The target was the tRNA nuclease CdiA C-terminal domain-containing protein from Veillonellaceae.

Target sequence: MENGKTFSRSVKDITDKYTNKNKPSTGKLVYDKDYDVNKNVEEVEIAKWIHENIGGNIKLLTAVNEQNKKTADYLWNGKLWDLKSITTEKSADSSIRKGVKQIADNPGGIILLFNGEKLDINLLKDKIIYRIRRSMSSGMEVLVLHDMKIVLSLRYGEI

Starting minibinder sequence: MKKFLEEKYVVDALFFILDILKKKGVRVEIKTKKDLVKVIAKYMPEEELAELKESVEALRNNPLAKKYMKELLEEVEKIRKENQ

A model of the two together, with the target as the first chain:
């Protein structure tokens, strides 16, 4: 069944997957060969935060100099993830669009770091849903951080 | 198996055009790939068509689906050029 009746792709709120933990972090935080920590300060800080507060195996990936292709920032639990910093909810659309291309070889998700002073969570959620439904990237997630807290996580598809 | 792949990417492509159809008040029935091709060719603005092409190029983890969608987009372009 198709065309919006009984079989359709959905976006699920999976925030509880990431917030219901009172355990020490598990897994390893490692750096790719030749990783330049001085050029990637924010990516390093967020990776450390994720490792400490969520856990899992996280590898910070060295950028590969290939013809106009950008690499993802992380391999996290075996899938590609990219960090995007935004200051407005409307910027989520373009940032996720770019990140989908960066994770395309093995999509895990996008970490959205919201650096604006005041977050309209409903507007941001709408922007994320709009874009990830258009990603064709089943199983990808968007994890939103604001004030170093997990405020929202959404997953596209039926995984 | 072949039909399930076709149906899946029909649904994905609908997200690109559903907003447009709603805004235009257009009521069309999309049951097949051919229907979707005709609707995209007739109603989808060039900017959204470019976004659809971009999403298809990002399907590196599913090359059969990518090939299928590229063929769909070629059919769309053929119809649009014939209607100019």
């Amino acid at each position: 069944m198709e065309n919006g009746k009984t079989f359709s792709r959905s976006v699920k709120d999976i925030t509880d997957k990431y917030t219901n933990k009172n355990k020490p972090s598990t897994g390893k935080l490692v750096y790719d060969k030749d990783y330049d920590v001085n050029k990637n300060v924010e990516e390093v800080e967020i990776a450390k935060w994720i490792h400490e507060n969520i856990g899992g195996n996280i590898k910070l990936l060295t950028a590969v100099n290939e013809q106009n292709k950008k690499t993802a920032d992380y391999l996290w639990n075996g899938k590609l993830w990219d960090l995007k910093s935004i200051t407005t909810e409307k910027s989520a659309d373009s940032s996720i669009r770019k990140g989908v291309k960066q994770i395309a070889d093995n999509p895990g998700g996008i970490i959205l770091l919201f650096n604006g002073e005041k977050l309209d969570i409903n507007l941001l959620k709408d922007k994320i849903i709009y874009r990830i439904r258009r990603s064709m990237s089943s199983g990808m997630e968007v994890l939103v951080l604001h004030d170093m807290k997990i405020v929202l996580s959404l997953r596209y598809g039926e995984i | 198996m072949k039909k399930f792949l076709e149906e899946k990417y029909v649904v994905d492509a609908l997200f690109f055009i559903l907003d447009i159809l709603k805004k235009k008040g257009v009521r069309v029935e999309i049951k097949t790939k051919k229907d979707l091709v005709k609707v995209i060719a007739k109603y989808m603005p060039e900017e959204e068509l470019a976004e659809l092409k971009e999403s298809v190029e990002a399907l590196r983890n599913n090359p059969l689906a990518k090939k299928y969608m590229k063929e769909l987009l070629e059919e769309v372009e053929k119809i649009r050029k014939e209607n100019q």

All structures and binding outcomes described here were computed rather than measured.

## Variant 1: V11A+F16Y

V11A+F16Y, in binder helix 1, ranked worse than the starting design, which remained the template for further substitutions. V11 had only grazed target R9, while F16 had rested against target R134. The variant could not be placed reliably on the target, so its contacts offered no explanation.

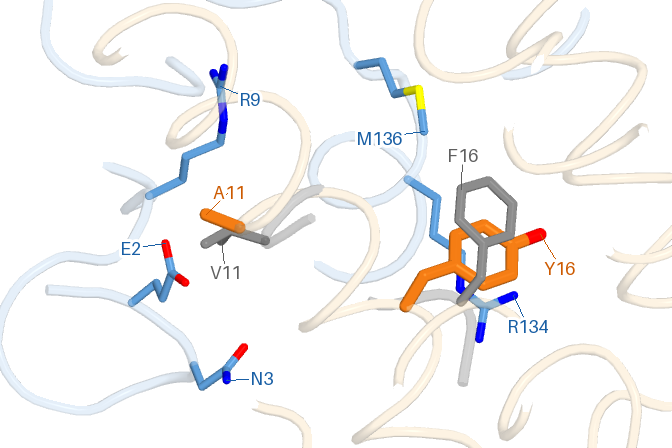
V11A+F16Y overlaid on the earlier pose near target R9, R134 and M136, with old side chains gray, new ones orange and target residues blue. Throughout, dashed lines are the polar contacts of just the one model drawn; the discussion ignores those that don't recur across predictions.

## Variant 2: E51K+R60K

E51K+R60K was predicted to be severely damaging. In binder helix 3, E51 had formed salt bridges with target R97 and R131, while loop residue R60 had engaged target K101, A104 and D105. No dependable pose emerged. Lysine at 51 may have been repelled by the arginines, but its effect was not isolated.

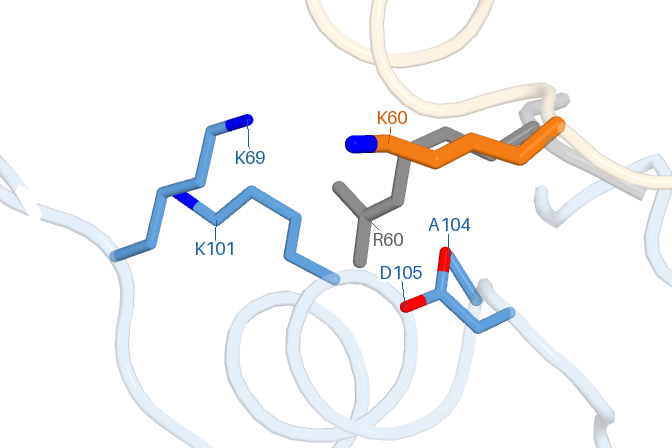
R60K overlaid on the earlier pose, beside target K101, A104 and D105.

## Variant 3: D12Q+K31L

Predicted binding was reduced by D12Q+K31L. D12, in binder helix 1, had touched target M136 and hydrogen-bonded to target Y156, whereas loop residue K31 had no lasting partner. This made D12Q the likelier cause, although the variant's placement was too uncertain to tell.

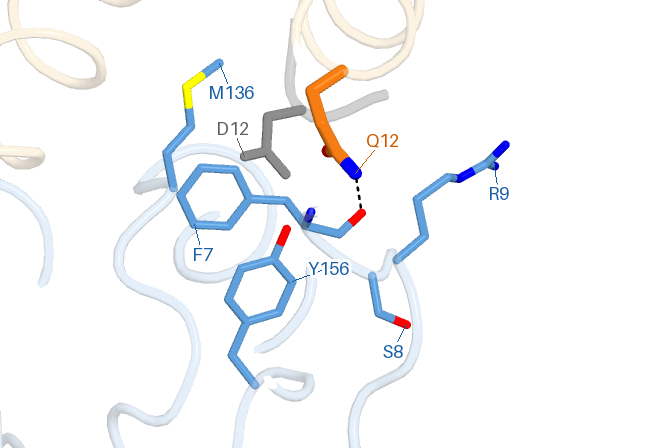
D12Q with target R9, M136 and Y156.

## Variant 4: A58N

With A58N, the modelled interaction became much stronger. Alanine in binder helix 3 had scarcely reached target V100 and A104, but asparagine settled against target K101. A somewhat longer, polar side chain probably suited the surroundings of that lysine. This variant became the template.

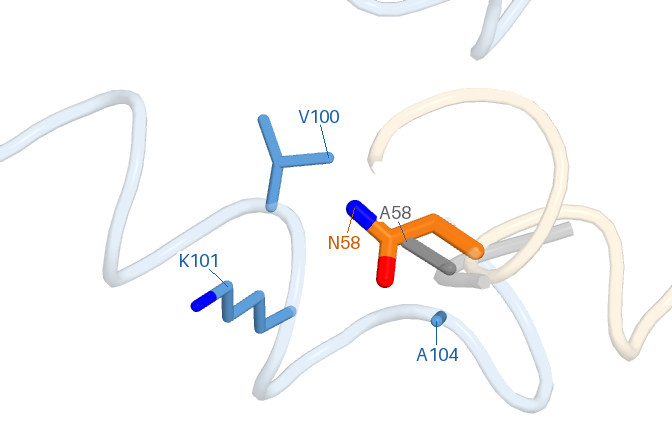
A58N beside target V100, K101 and A104.

## Variant 5: L52R

L52R, also in helix 3, was predicted to impair binding and was dropped. Leucine had lightly touched target M136, whereas arginine lay against target R134, bringing positive charges together. Repulsion may have outweighed a new salt bridge from binder E48 to R134. Binder N61 also lost contact with target D105.

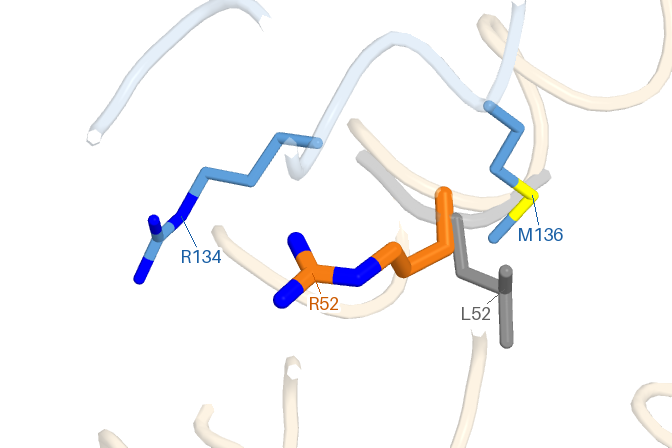
L52R near target R134 and M136.

## Variant 6: I20V+E48D

I20V+E48D ranked far better and became the template. Neither original residue had made steady contact with the target. Now V20 in helix 1 brushed target R134, and D48 in helix 3 formed a salt bridge with it. Binder E51 also gained a bridge to R134 as binder D19 lost its own, and binder A13 met target M136. The shorter acid may have organized the charges around R134 more favorably, though neither substitution was tested alone.

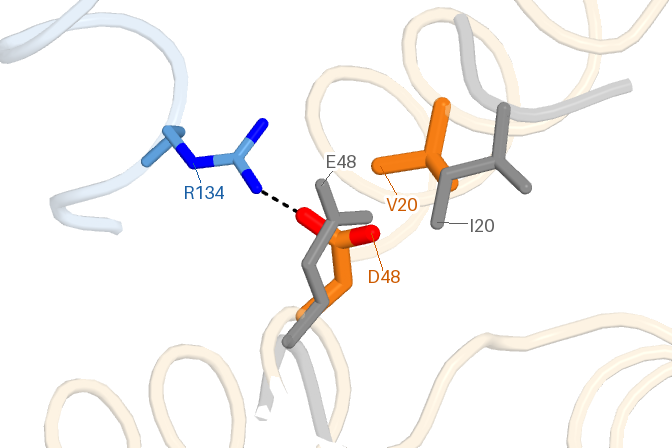
I20V+E48D around target R134.

## Variant 7: F16Q+I30T

The modelled interaction became much weaker with F16Q+I30T. Q16 in helix 1 still touched target R134, and loop position 30 remained without a steady partner. However, the binder shifted, separating its D12, F15 and S55 from target M136, S10 and S135, respectively. The aromatic ring may have steadied the pose, or I30T may have disturbed the binder's fold.

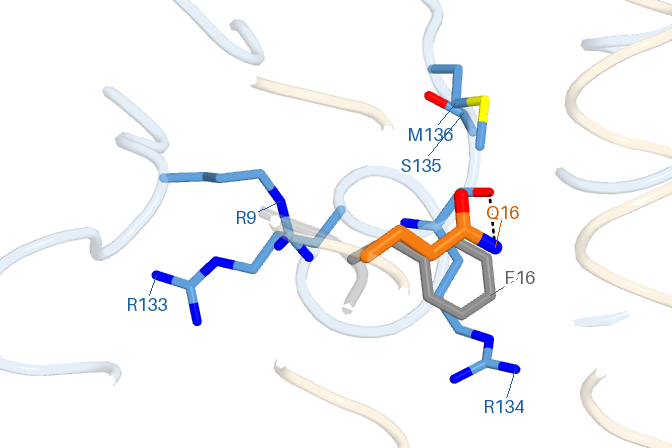
F16Q with target R133, R134, S135 and M136.

## Variant 8: D19E+E51A

D19E+E51A greatly reduced predicted binding. Binder D19, in helix 1, had paired with target R133, and binder E51 with target R97, R131 and R134. Alanine could not supply those salt bridges, which was a plausible cause, but the variant gave no trustworthy pose and the longer acid at 19 may also have contributed.

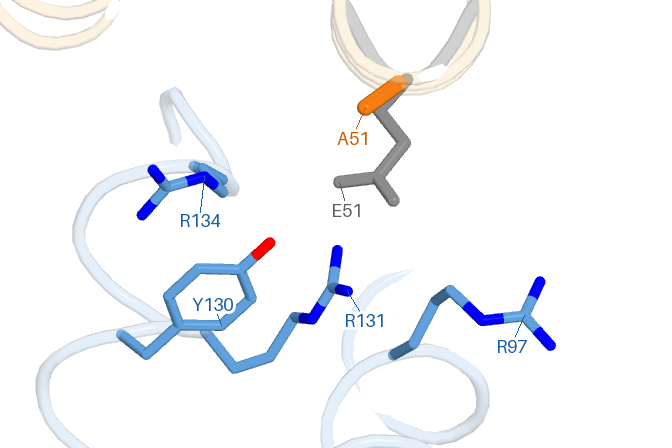
E51A among target R97, Y130, R131 and R134.

## Variant 9: E6D+E54F

E6D+E54F ranked worse. Binder loop position 6 had no stable contact before or after. In helix 3, F54 lay against target R97 and K101 but gave up the glutamate's salt bridge to R97. Binder D48 and E51 also lost their bridges to target R134, while binder D19 switched to it from target R133. The added packing apparently did not compensate for the disrupted charge pairing.

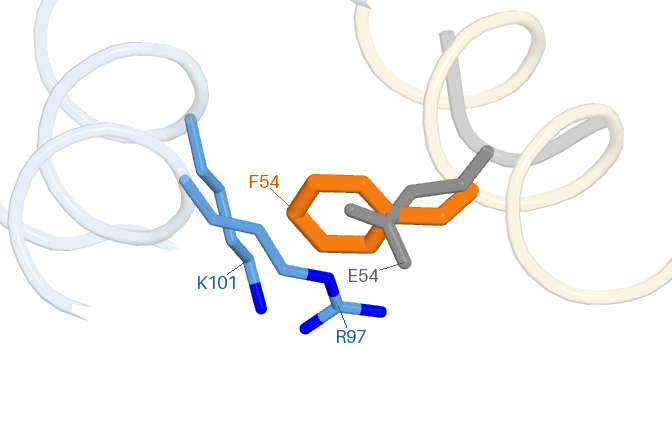
E54F beside target R97 and K101.

## Variant 10: F15D+R60K

F15D+R60K was predicted to improve binding, and both substitutions entered the template. In helix 1, F15 had leaned on target S10 and Y156. D15 instead formed a salt bridge with target R133 and hydrogen bonds to target Y156 and the R9 backbone, while binder K8 gained hydrogen bonds to target R9 and S138.

In the binder loop, K60 stayed against target A104 and D105 but lost the arginine's salt bridge and hydrogen bond. The benefit therefore probably came from aspartate satisfying polar groups that phenylalanine could not.

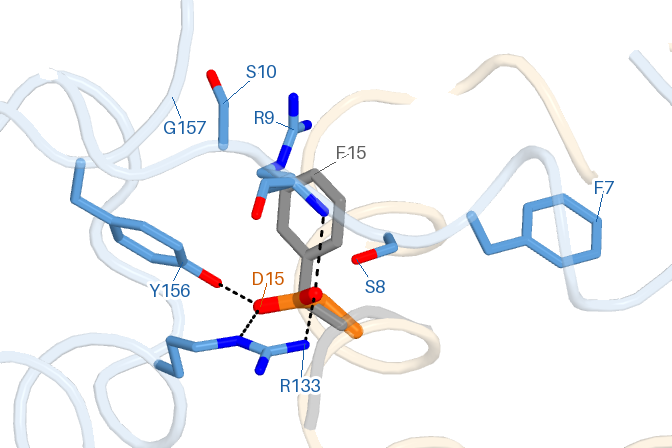
F15D with target S8, R9, S10, R133 and Y156.

## Variant 11: D15Y+F16T

D15Y+F16T, in helix 1, was predicted to be highly damaging. Y15 touched target R133 and hydrogen-bonded to the target F7 backbone, but the salt bridge was gone, and T16 hardly reached target R134. The binder moved, and its K8 lost hydrogen bonds to target R9 and S138. Losing the charge at 15, the ring at 16, or both could have been responsible.

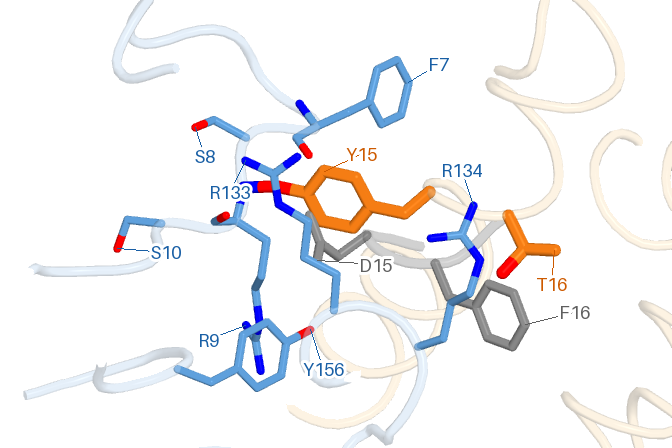
D15Y+F16T near target F7, R9, R133 and R134.

## Variant 12: L5V

L5V alone made the modelled interaction far weaker. Leucine, in the loop before binder helix 1, had rested against target F7, a contact the shorter valine did not maintain. Nearby, binder K8 lost its hydrogen bonds to target R9 and S138. Leucine's hydrophobic reach seemed to hold this end of the binder in place.

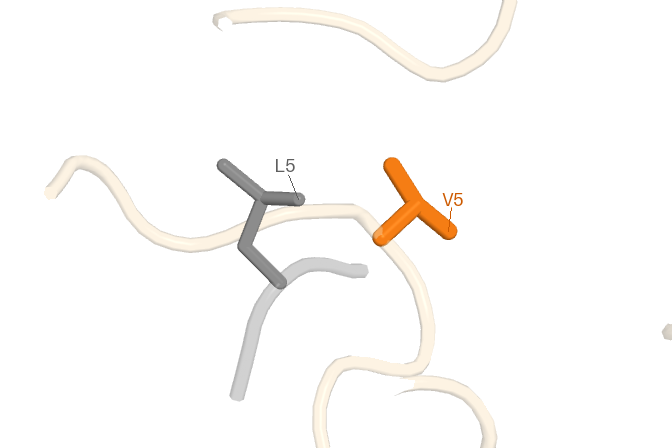
L5V, with the earlier binder overlaid on the new pose and no target residue close enough to draw.

## Variant 13: E51D+L52I

E51D+L52I, in helix 3, ranked far worse. D51 kept salt bridges to target R131 and R134 but no longer reached target R97. I52 made closer contact with target M136, while binder D12 lost that contact and binder K8 lost hydrogen bonds to target S138. Shortening residue 51 may have mattered despite the conserved charge, although isoleucine could also have altered the fit.

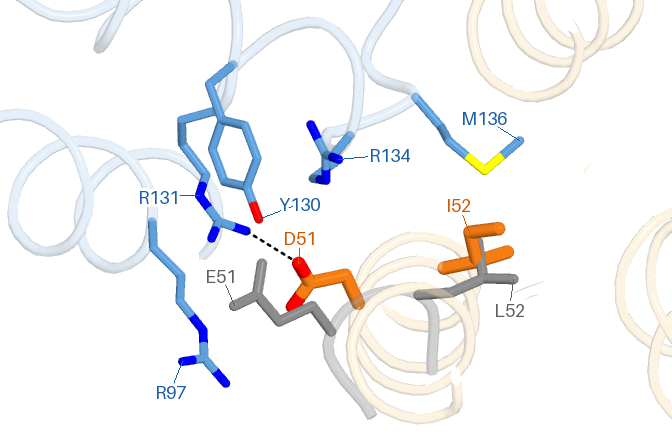
E51D+L52I with target R97, R131, R134 and M136.

## Variant 14: D15F+K23R

Predicted binding was reduced with D15F+K23R, both in helix 1. The restored phenylalanine touched target T6, S10 and Y156, and R23 sat more firmly against target Y130. Yet the polar bonds of D15 disappeared, along with hydrogen bonds from binder K8 to target R9 and S138. This supported a preference for aspartate at 15 without isolating it.

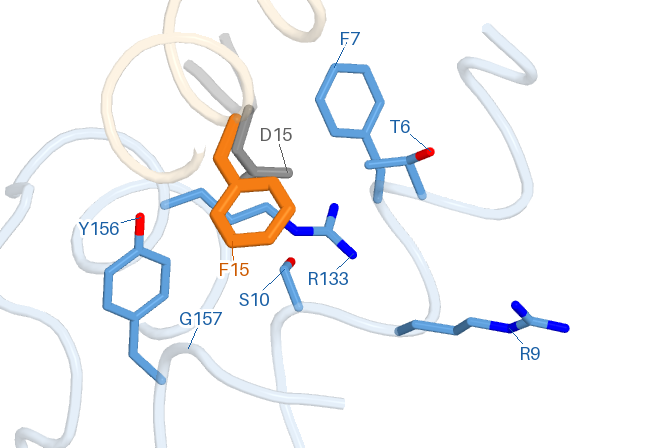
D15F beside target T6, S10, R133 and Y156.

## Variant 15: E51Q

E51Q was predicted to be tolerated, ranking about level with the template, which was retained. Glutamine in helix 3 preserved the packing against target R97 and hydrogen-bonded to target R131. Binder D19 replaced binder D48 as a salt-bridge partner of target R134. Together with the lysine, alanine and aspartate variants, this suggested that position 51 depended more on reach and accepting hydrogen bonds than on negative charge.

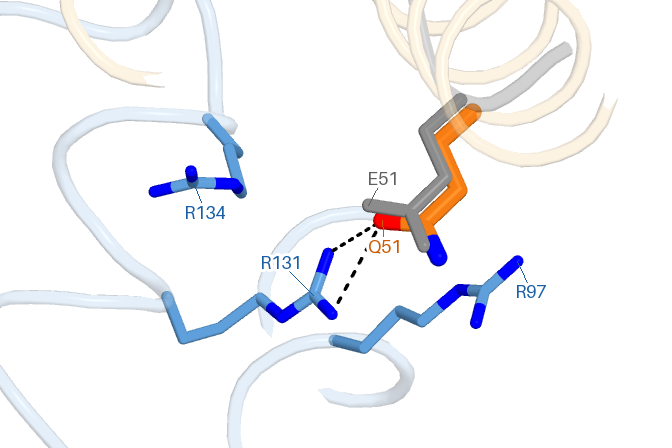
E51Q among target R97, R131 and R134.

## Variant 16: N58L

N58L was predicted to impair binding. Leucine in helix 3 touched target V100 and A104 as well as K101, while binder E54 shifted its packing from target R97 to K101. Binder E54 and K60 even gained salt bridges, so the contacts did not readily explain the decline. Since asparagine outranked both alanine and leucine, polarity may have mattered more than size.

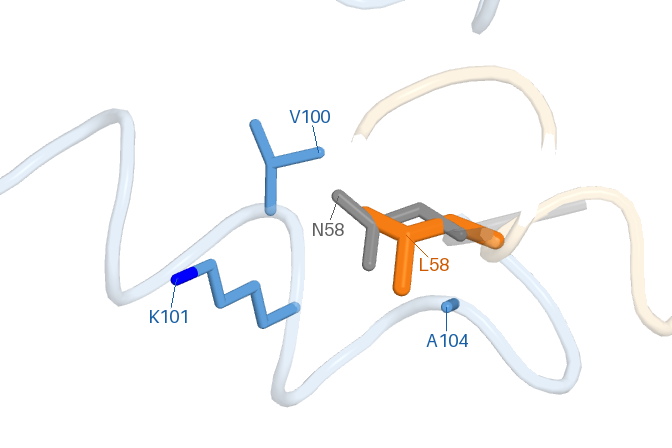
N58L beside target V100, K101 and A104.

## The resulting design and the target's preferences

Variant 10 was the best overall. It carried F15D+I20V+E48D+A58N+R60K, ranked far better than the start and had a confidently predicted interface.

Final sequence: MKKFLEEKYVVDALDFILDVLKKKGVRVEIKTKKDLVKVIAKYMPEEDLAELKESVENLKNNPLAKKYMKELLEEVEKIRKENQ

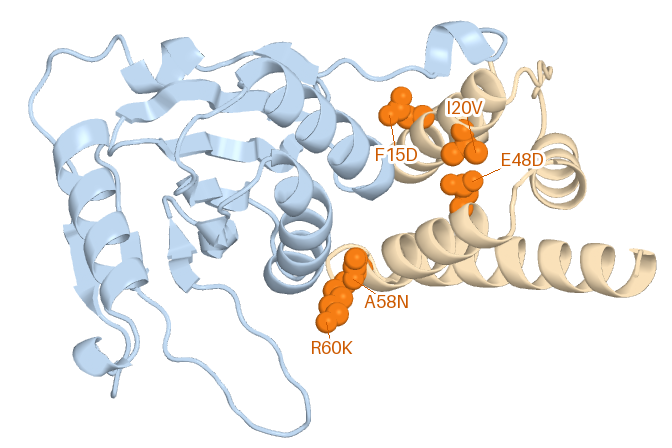
The whole final complex, with the target pale blue, the binder pale orange and side chains that differ from the start as orange spheres.

The predictions favored a binder that met the target's arginines with acids: D12 at R9, D15 and D19 at R133, D48 at R134, and E54 at R97. Binder position 51 accepted glutamate or glutamine, both long enough to engage target R97 and R131, and position 58 did best with asparagine beside target K101.

The favored design also kept hydrophobic anchors. Binder L5, L14 and L18 met target F7, binder A13, V56 and L59 surrounded target M136, and the binder's F16 ring lay against target R134. Hydrogen bonds from binder K8 to target R9 and S138, and from binder S55 to the target R134 backbone, accompanied this packing.

The predictions argued against shortening binder L5, placing arginine at 52 or using leucine at 58. Less certainly, because the substitutions were paired, they disfavored removing the ring at 16, replacing the acids at 12, 15 or 54, and putting a short or positive side chain at 51.